# Recognition of a YolD-like protein by a helical minibinder

The site on this YolD-like family protein from *Bacillus cereus* posed a problem of mixed chemistry. Phenylalanines and aliphatic side chains lay among charged and polar groups, spread over helices, strands and loops. A three-helix minibinder of 94 residues had to cover the nonpolar surface while leaving the polar groups with partners or access to water.

Target sequence: MSDNFIPRGRGMQKFLAFASMPEQFDGIRQLLQEQTKIDKPILDEQQKEEIERVLWQALRAQCEGDLYYFQAGYIHHEIVTIQRIDGQNQKILTTDTFQFKHWFSFDDIVNFHIST

Starting binder: SNRIQRYRKSLLQRAIRLAAALEELIAEKRAEGKEKKAEELEKLLKRLRLLVAMIASAIASYDPKDSTAEAIQELASHERSFRRFVAEIMKLAQ

Here is the predicted structure of the unmutated complex.
């Protein structure tokens, strides 16, 4: 151990460059920013109820859906499968195409419809 | 549109390099006898190769008639996924 000191996270050092390649990420961020920031959409009660109904349908069917959510001035689009709906905390758990899990606040959801 | 394809190609090259670096990490973990860790990383590599394939497909199938806004959102989604792969690899490399 002392002769081959390996600090915490030794394998991750070779990957730090991938996390700090900002020139390409700045270009993509610039493209997004050119799409005119908007205020957070205000959904009426009927729209929210319909979104919730479709979310429950997708959860039961375990099918992919198109999720549209607001974040930082933009509406984003992801293809997800609904894994859990937490009504008490007003959030949903999803998995994306690459099997990453993401929580979304219900308040951030602008639209959701089943892809198939 | 020309910027979108340029950024797709740049992201593709970075994703390919990330996959190669992950392959090296897997080999390193196996040489250390950490087979269970190596298997976890191999599962992650398969998922990353799907991202590589999807970016490559977007480059190959680009049609100027496609919605610019949708193309930008897809590119941003792939970039977010790339960063999540980096973060997950670094977490598992500890």
């Amino acid at each position: 151990m002392s002769d081959n000191f390996i600090p915490r996270g030794r394998g991750m050092q070779k990957f730090l460059a991938f996390a700090s390649m900002p020139e390409q990420f700045d270009g993509i961020r610039q493209l997004l920013q050119e799409q005119t920031k908007i205020d957070k959409p205000i959904l009426d009660e009927q729209q929210k109820e319909e979104i919730e109904r479709v979310l429950w349908q997708a959860l039961r069917a375990q099918c992919e859906g198109d999720l549209y959510y607001f974040q930082a001035g933009y509406i984003h689009h992801e293809i997800v499968t609904i894994q859990r709906i937490d009504g008490q905390n007003q959030k949903i758990l999803t998995t994306d195409t690459f099997q990453f899990k993401h929580w979304f606040s219900f308040d951030d959801i602008v639209n959701f419809h089943i892809s198939t | 549109s020309n910027r979108i394809q340029r950024y797709r190609k740049s992201l593709l090259q970075r994703a390919i390099r990330l996959a190669a670096a992950l392959e090296e990490l897997i080999a390193e973990k196996r040489a250390e006898g950490k087979e269970k860790k190596a298997e976890e990383l191999e599962k992650l590599l398969k998922r990353l190769r799907l991202l590589v394939a999807m970016i490559a497909s977007a480059i190959a199938s680009y049609d100027p008639k496609d919605s610019t806004a949708e193309a930008i959102q897809e590119l941003a989604s792939h970039e977010r996924s790339f960063r999540r792969f980096v973060a997950e690899i670094m977490k598992l490399a500890q």

No experiment supports the structures or binding outcomes described here; all are computed predictions. Each mutant was made from, and compared with, the best design up to that point, called the reference.

## 1. L51F and S81T

The binder's Leu51, in helix 2, and Ser81, in helix 3, both rested against target Phe98. With L51F and S81T, predicted affinity was retained. Both replacements still met Phe98, and Thr81 also reached target Phe100. The added bulk seemed tolerated without benefit, and the starting design remained the reference.

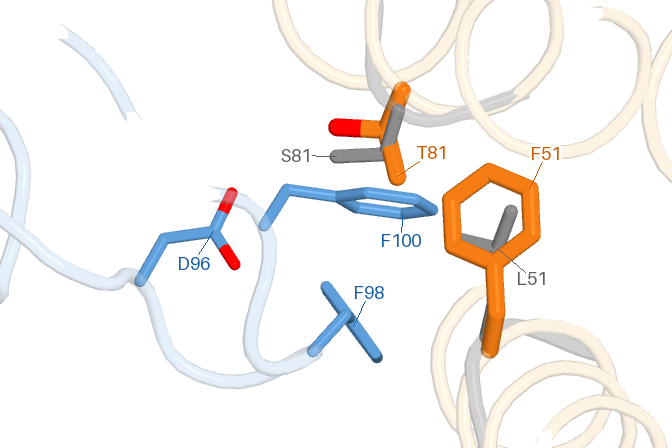
L51F and S81T beside target Asp96, Phe98 and Phe100, with old side chains gray, new ones orange and target residues blue. Throughout, dashed lines are the polar contacts of just the one model drawn; the text goes by what most predictions agree on, which may be fewer bonds.

## 2. I72F

Ile72, in binder helix 3, lay against target Leu31, Leu32 and Gln35. Carrying I72F, the binder formed a weaker predicted interaction than the reference. The ring kept only Leu31 of those partners, suggesting that this patch suited a branched aliphatic group better than a large, flat one. The mutation was dropped.

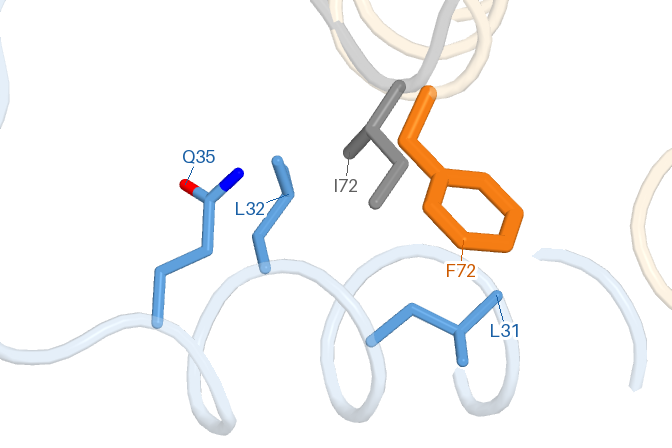
I72F with target Leu31, Leu32 and Gln35.

## 3. E24D

Glu24, in binder helix 1, formed a salt bridge with target Lys14. After E24D, affinity was expected to stay put. The shorter acid scarcely reached the lysine, so the bridge probably contributed little in this setting. Glu24 was kept.

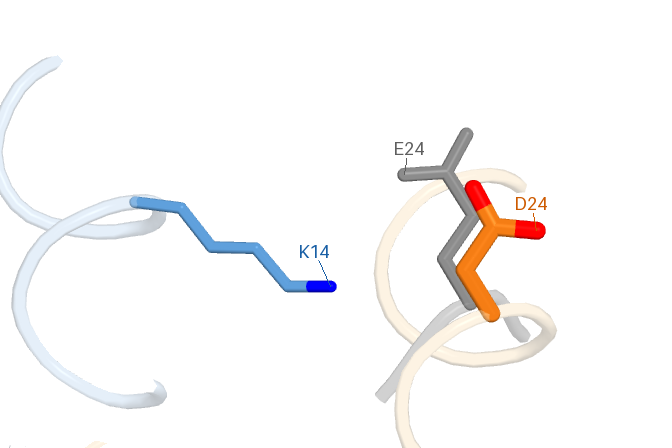
E24D next to target Lys14.

## 4. A21I

The methyl group of Ala21, in binder helix 1, touched target Phe15. The A21I form was predicted to grip the target more tightly. Isoleucine spanned target Lys14, Phe15 and Phe18, while farther along the helix binder Leu25 moved from target Phe15 to Met12 and binder Glu28 met target Gly9. The larger side chain probably filled nonpolar space that alanine had left open. This mutant became the reference.

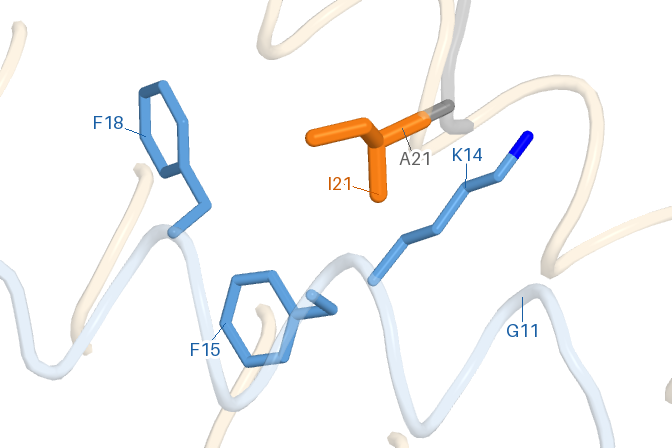
A21I among target Gly11, Lys14, Phe15 and Phe18.

## 5. E28D

Glu28, in binder helix 1, touched target Gly9 and hydrogen-bonded to the backbone of target Arg10, Gly11 and Met12. Modelled affinity was essentially unchanged by E28D. Aspartate kept only the bond to Gly11, which suggested that a carboxylate near this segment could serve without the full network. The reference kept Glu28.

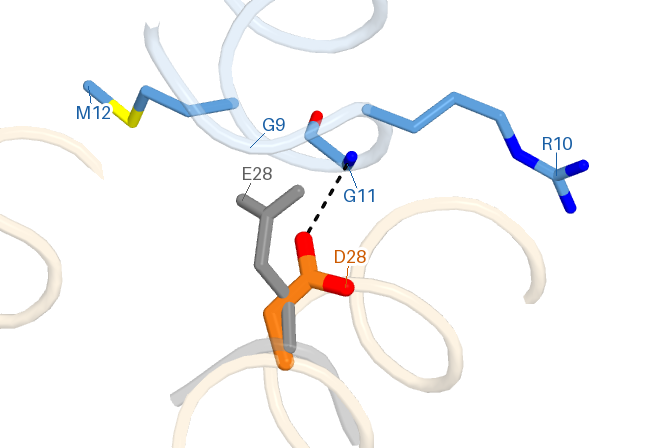
E28D alongside target Gly9, Arg10, Gly11 and Met12.

## 6. R84V

Arg84, in binder helix 3, leaned on target Phe100 and hydrogen-bonded to the backbone of target Lys101. With R84V, the computed interaction matched that of the reference. Valine lost the bond but still touched Phe100, which binder Leu44 and Arg47 now also reached. That packing may have offset the loss. The mutation was not adopted.

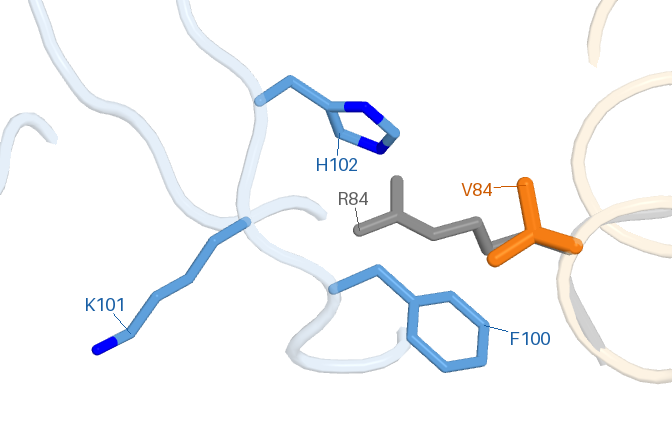
R84V near target Phe100, Lys101 and His102.

## 7. L25K

Leu25, in binder helix 1, sat against target Met12. Upon L25K, affinity was predicted to fall sharply. Lysine still touched Met12, but binder Arg17 and Leu18 both lost target Phe18. A charge in this nonpolar contact likely carried a desolvation cost and disturbed the seating of the helix. Leu25 stayed.

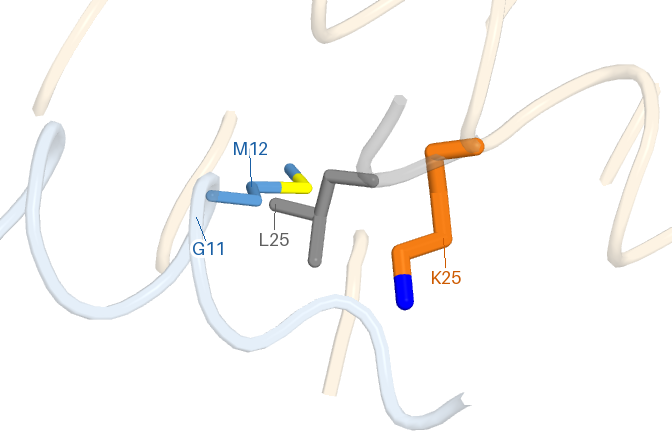
L25K with target Gly11 and Met12.

## 8. R83N and I89W

In binder helix 3, Arg83 formed a salt bridge with target Glu23 while lying near the like charge of target Arg29, and Ile89 touched target Phe15. The R83N and I89W form held the target far less tightly in the prediction. Asn83 had no lasting contact, whereas Trp89 met target Met12 and Phe15. Crowding by the indole was plausible, but its effect could not be separated from that of losing the arginine. Both mutations were discarded.

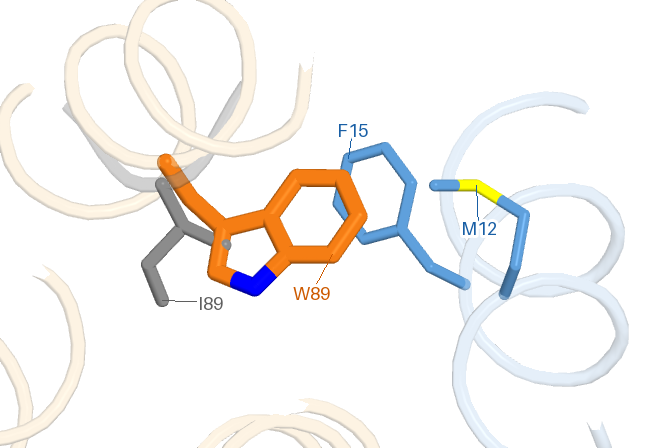
I89W beside target Met12 and Phe15.

## 9. I21W and A76F

Binder Ile21 contacted target Lys14, Phe15 and Phe18, and Ala76, in binder helix 3, touched target Leu32. With I21W and A76F, predicted affinity was greatly diminished. Trp21 kept Phe15 but traded its other partners for target Pro7 and Met12, and binder Leu25 lost that methionine. Phe76 added target Ile28. Either aromatic group may have been too large for the helices to seat well, and neither was carried forward.

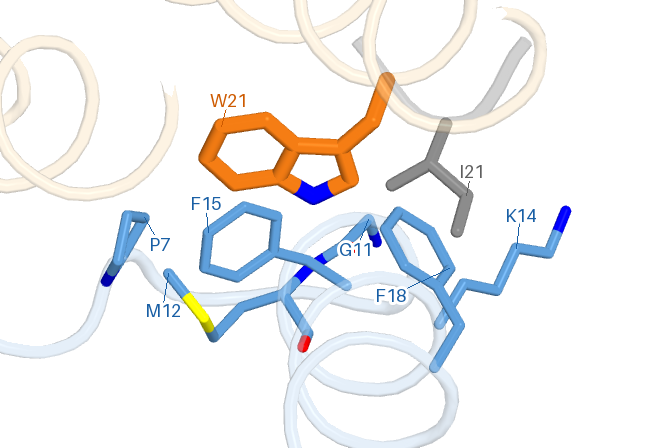
I21W among target Pro7, Met12, Lys14, Phe15 and Phe18.

## 10. E79K

Glu79, in binder helix 3, rested on target Ile28. Carrying E79K, the binder formed a modelled interaction equal to that of the reference. Lysine preserved the contact and gained a salt bridge with target Asp26. Ion pairs often barely repay the cost of shedding water, which may explain the lack of benefit. Glu79 remained.

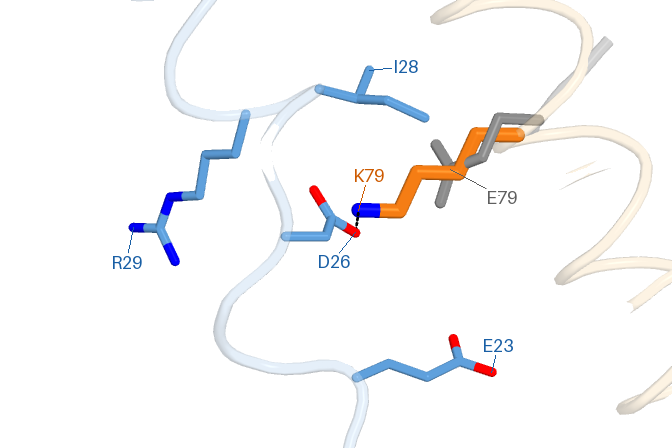
E79K with target Glu23, Asp26, Ile28 and Arg29.

## 11. L51W and R83Y

Binder Leu51 touched target Phe98, and binder Arg83 paired with target Glu23. After L51W and R83Y, affinity was expected to decrease. Trp51 stayed on Phe98, while Tyr83 exchanged the salt bridge for contact with target Phe25, and binder Glu79 left target Ile28 to pair with target Arg29. These contacts did not reveal which mutation was responsible, and both were dropped.

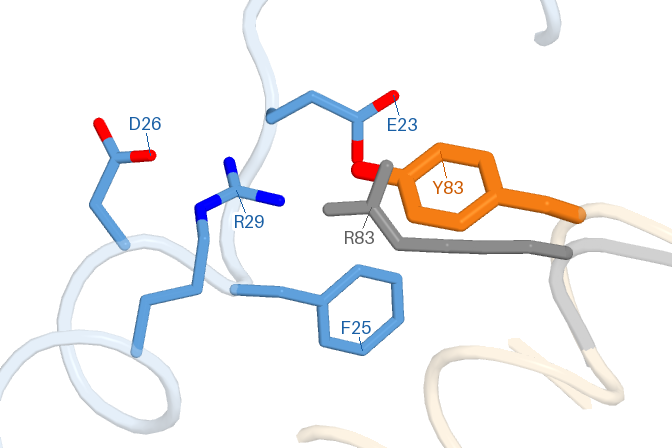
R83Y near target Glu23, Phe25, Asp26 and Arg29.

## 12. R17E and R83E

Arg17, in binder helix 1, lay on target Phe18, and binder Arg83 sat near target Glu23 and Arg29. The R17E and R83E form was computed to grip just as tightly. Glu17 only grazed Phe18, and Glu83 only grazed Arg29. The salt bridge to Glu23 therefore appeared dispensable, at least in this combination. The reference was unchanged.

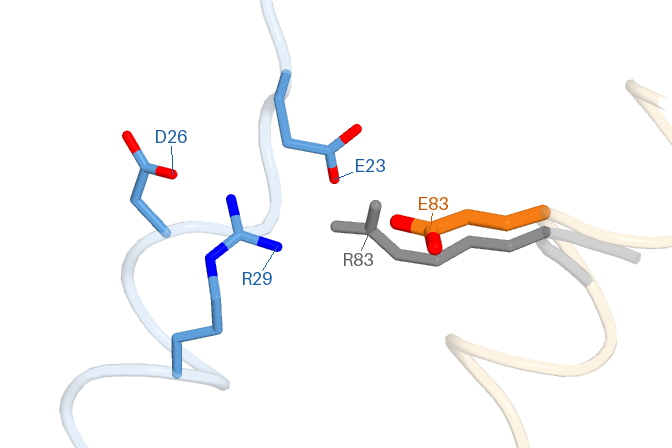
R83E near target Glu23, Asp26 and Arg29.

## 13. E28R

Binder Glu28 engaged the target backbone from Arg10 to Met12. E28R left predicted affinity far below that of the reference. The arginine lost those hydrogen bonds and lay near target Arg8, while binder Ile21 lost target Lys14 and Phe18. Unlike glutamate or aspartate, an arginine side chain cannot accept bonds from backbone amides, and charge repulsion probably compounded the loss. The mutation was rejected.

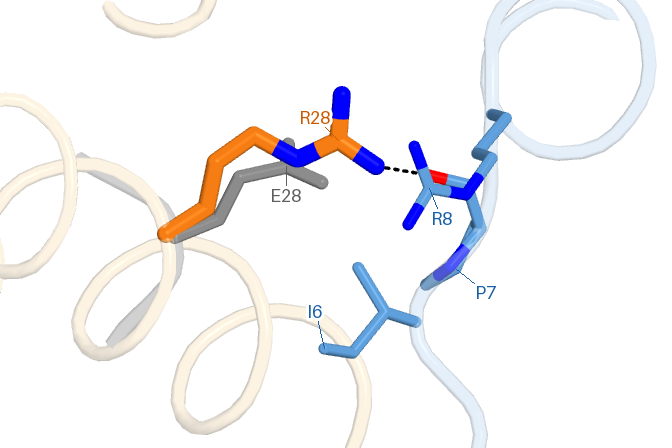
E28R with target Ile6, Pro7 and Arg8, the old binder superimposed on the new pose.

## 14. S77R and L92I

In binder helix 3, Ser77 hydrogen-bonded to target Glu78, and Leu92 had no persistent target contact. Carrying S77R and L92I, the binder formed a stronger predicted interaction than the reference. Arg77 lay along target His77, Glu78 and Ile79 and bonded to both the backbone and side chain of the histidine. Binder Gln73 also gained a bond to that backbone, while Ile92 still lacked a partner.

Arginine's reach along the target strand was the likelier cause, although neither mutation was tested alone. Both entered the new reference.

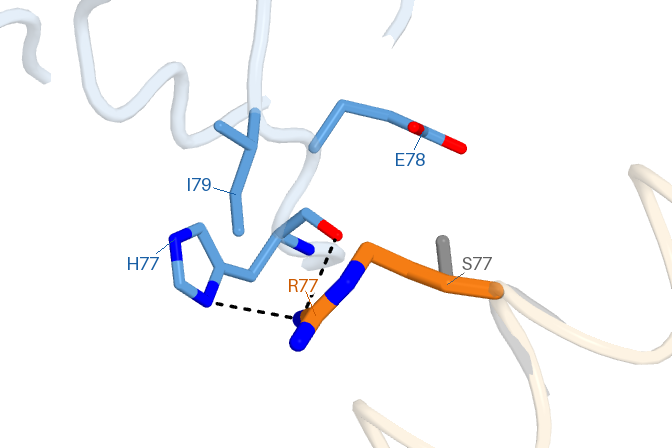
S77R alongside target His77, Glu78 and Ile79.

## 15. I89T

Binder Ile89 contacted target Phe15. Upon I89T, affinity was predicted to hold steady. Threonine, also beta-branched, maintained the contact, so a smaller and more polar group apparently sufficed. The reference kept Ile89.

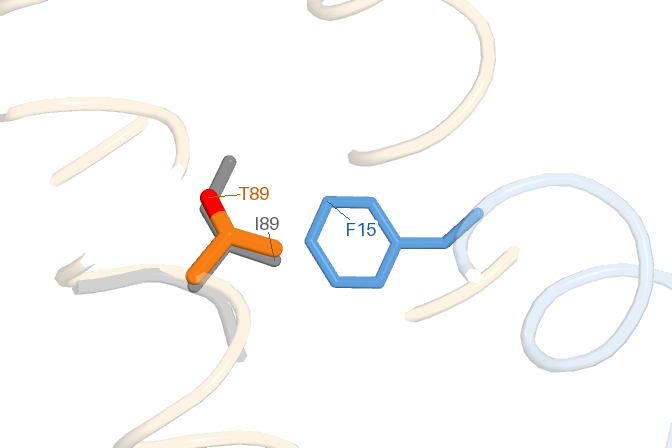
I89T next to target Phe15.

## 16. R17E and I89T

Binder Arg17 and Ile89 touched target Phe18 and Phe15, respectively. The R17E and I89T form gripped about as tightly as the reference in the model. Both contacts survived, suggesting that position 17 could meet the ring with its methylene groups whatever its charge. Neither mutation was adopted.

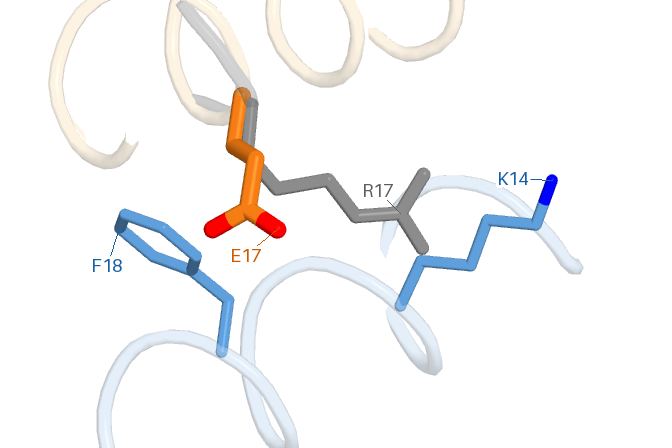
R17E with target Lys14 and Phe18.

## 17. R14Q and E28K

In binder helix 1, Arg14 rested on target Phe25, and Glu28 bonded to the target backbone at Arg10, Gly11 and Met12. With R14Q and E28K, predicted affinity was diminished. Gln14 touched target Phe18 and bonded to target Gln24, but Lys28 merely brushed Arg10 and Gly11. Loss of the carboxylate was a likely cause, consistent with E28R, though R14Q may have contributed. The reference stood.

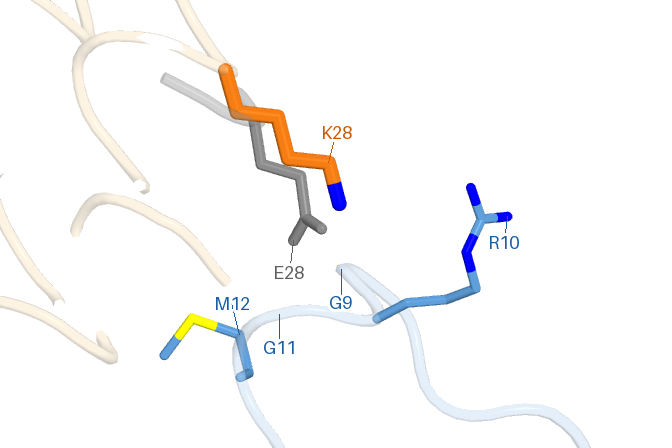
E28K alongside target Gly9, Arg10, Gly11 and Met12.

## 18. I72V

Binder Ile72 lay against target Leu31 and Leu32. With I72V, the computed interaction matched that of the reference. Valine kept both leucines, as phenylalanine had not, supporting a preference for compact aliphatic groups here. Ile72 was retained.

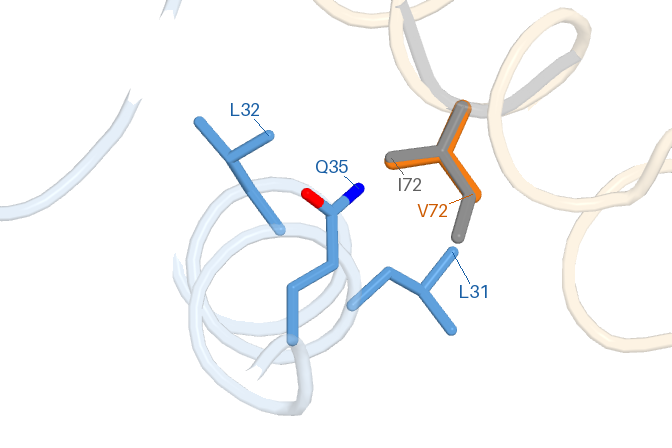
I72V with target Leu31, Leu32 and Gln35.

## The resulting design

The best design was mutant 14, which carried A21I, S77R and L92I and was predicted to bind far better than the starting binder.

Final sequence: SNRIQRYRKSLLQRAIRLAAILEELIAEKRAEGKEKKAEELEKLLKRLRLLVAMIASAIASYDPKDSTAEAIQELARHERSFRRFVAEIMKIAQ

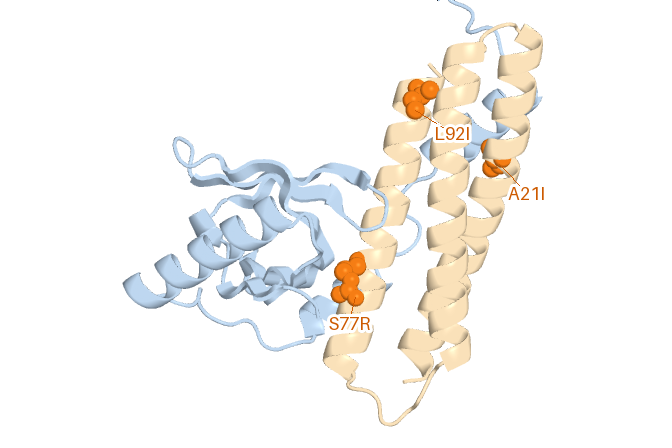
The final complex, with the target pale blue, the binder pale orange and the side chains changed by A21I, S77R and L92I as orange spheres.

## What this target wants from a binder

The predictions favored medium-sized aliphatic side chains on the target's helical patches: isoleucine at binder position 21 against target Phe15 and Phe18, leucine at 25 against target Met12, and isoleucine or valine at 72 against target Leu31 and Leu32. Binder Leu50, Leu51, Met54 and Phe85 covered target Phe98, although their individual importance was not established.

The favored polar contacts involved the target backbone. Binder position 28 called for an acid near target Gly11, and arginine at 77, tested only together with L92I, appeared to suit the target strand. Side-chain salt bridges from binder positions 24, 79 and 83 could be gained or lost with little predicted effect.

The predictions disfavored positive charge at binder positions 25 and 28, and phenylalanine at 72. Every mutant with tryptophan at 21, 51 or 89 also fared worse, but each carried a second mutation, so the case against such bulk remained tentative.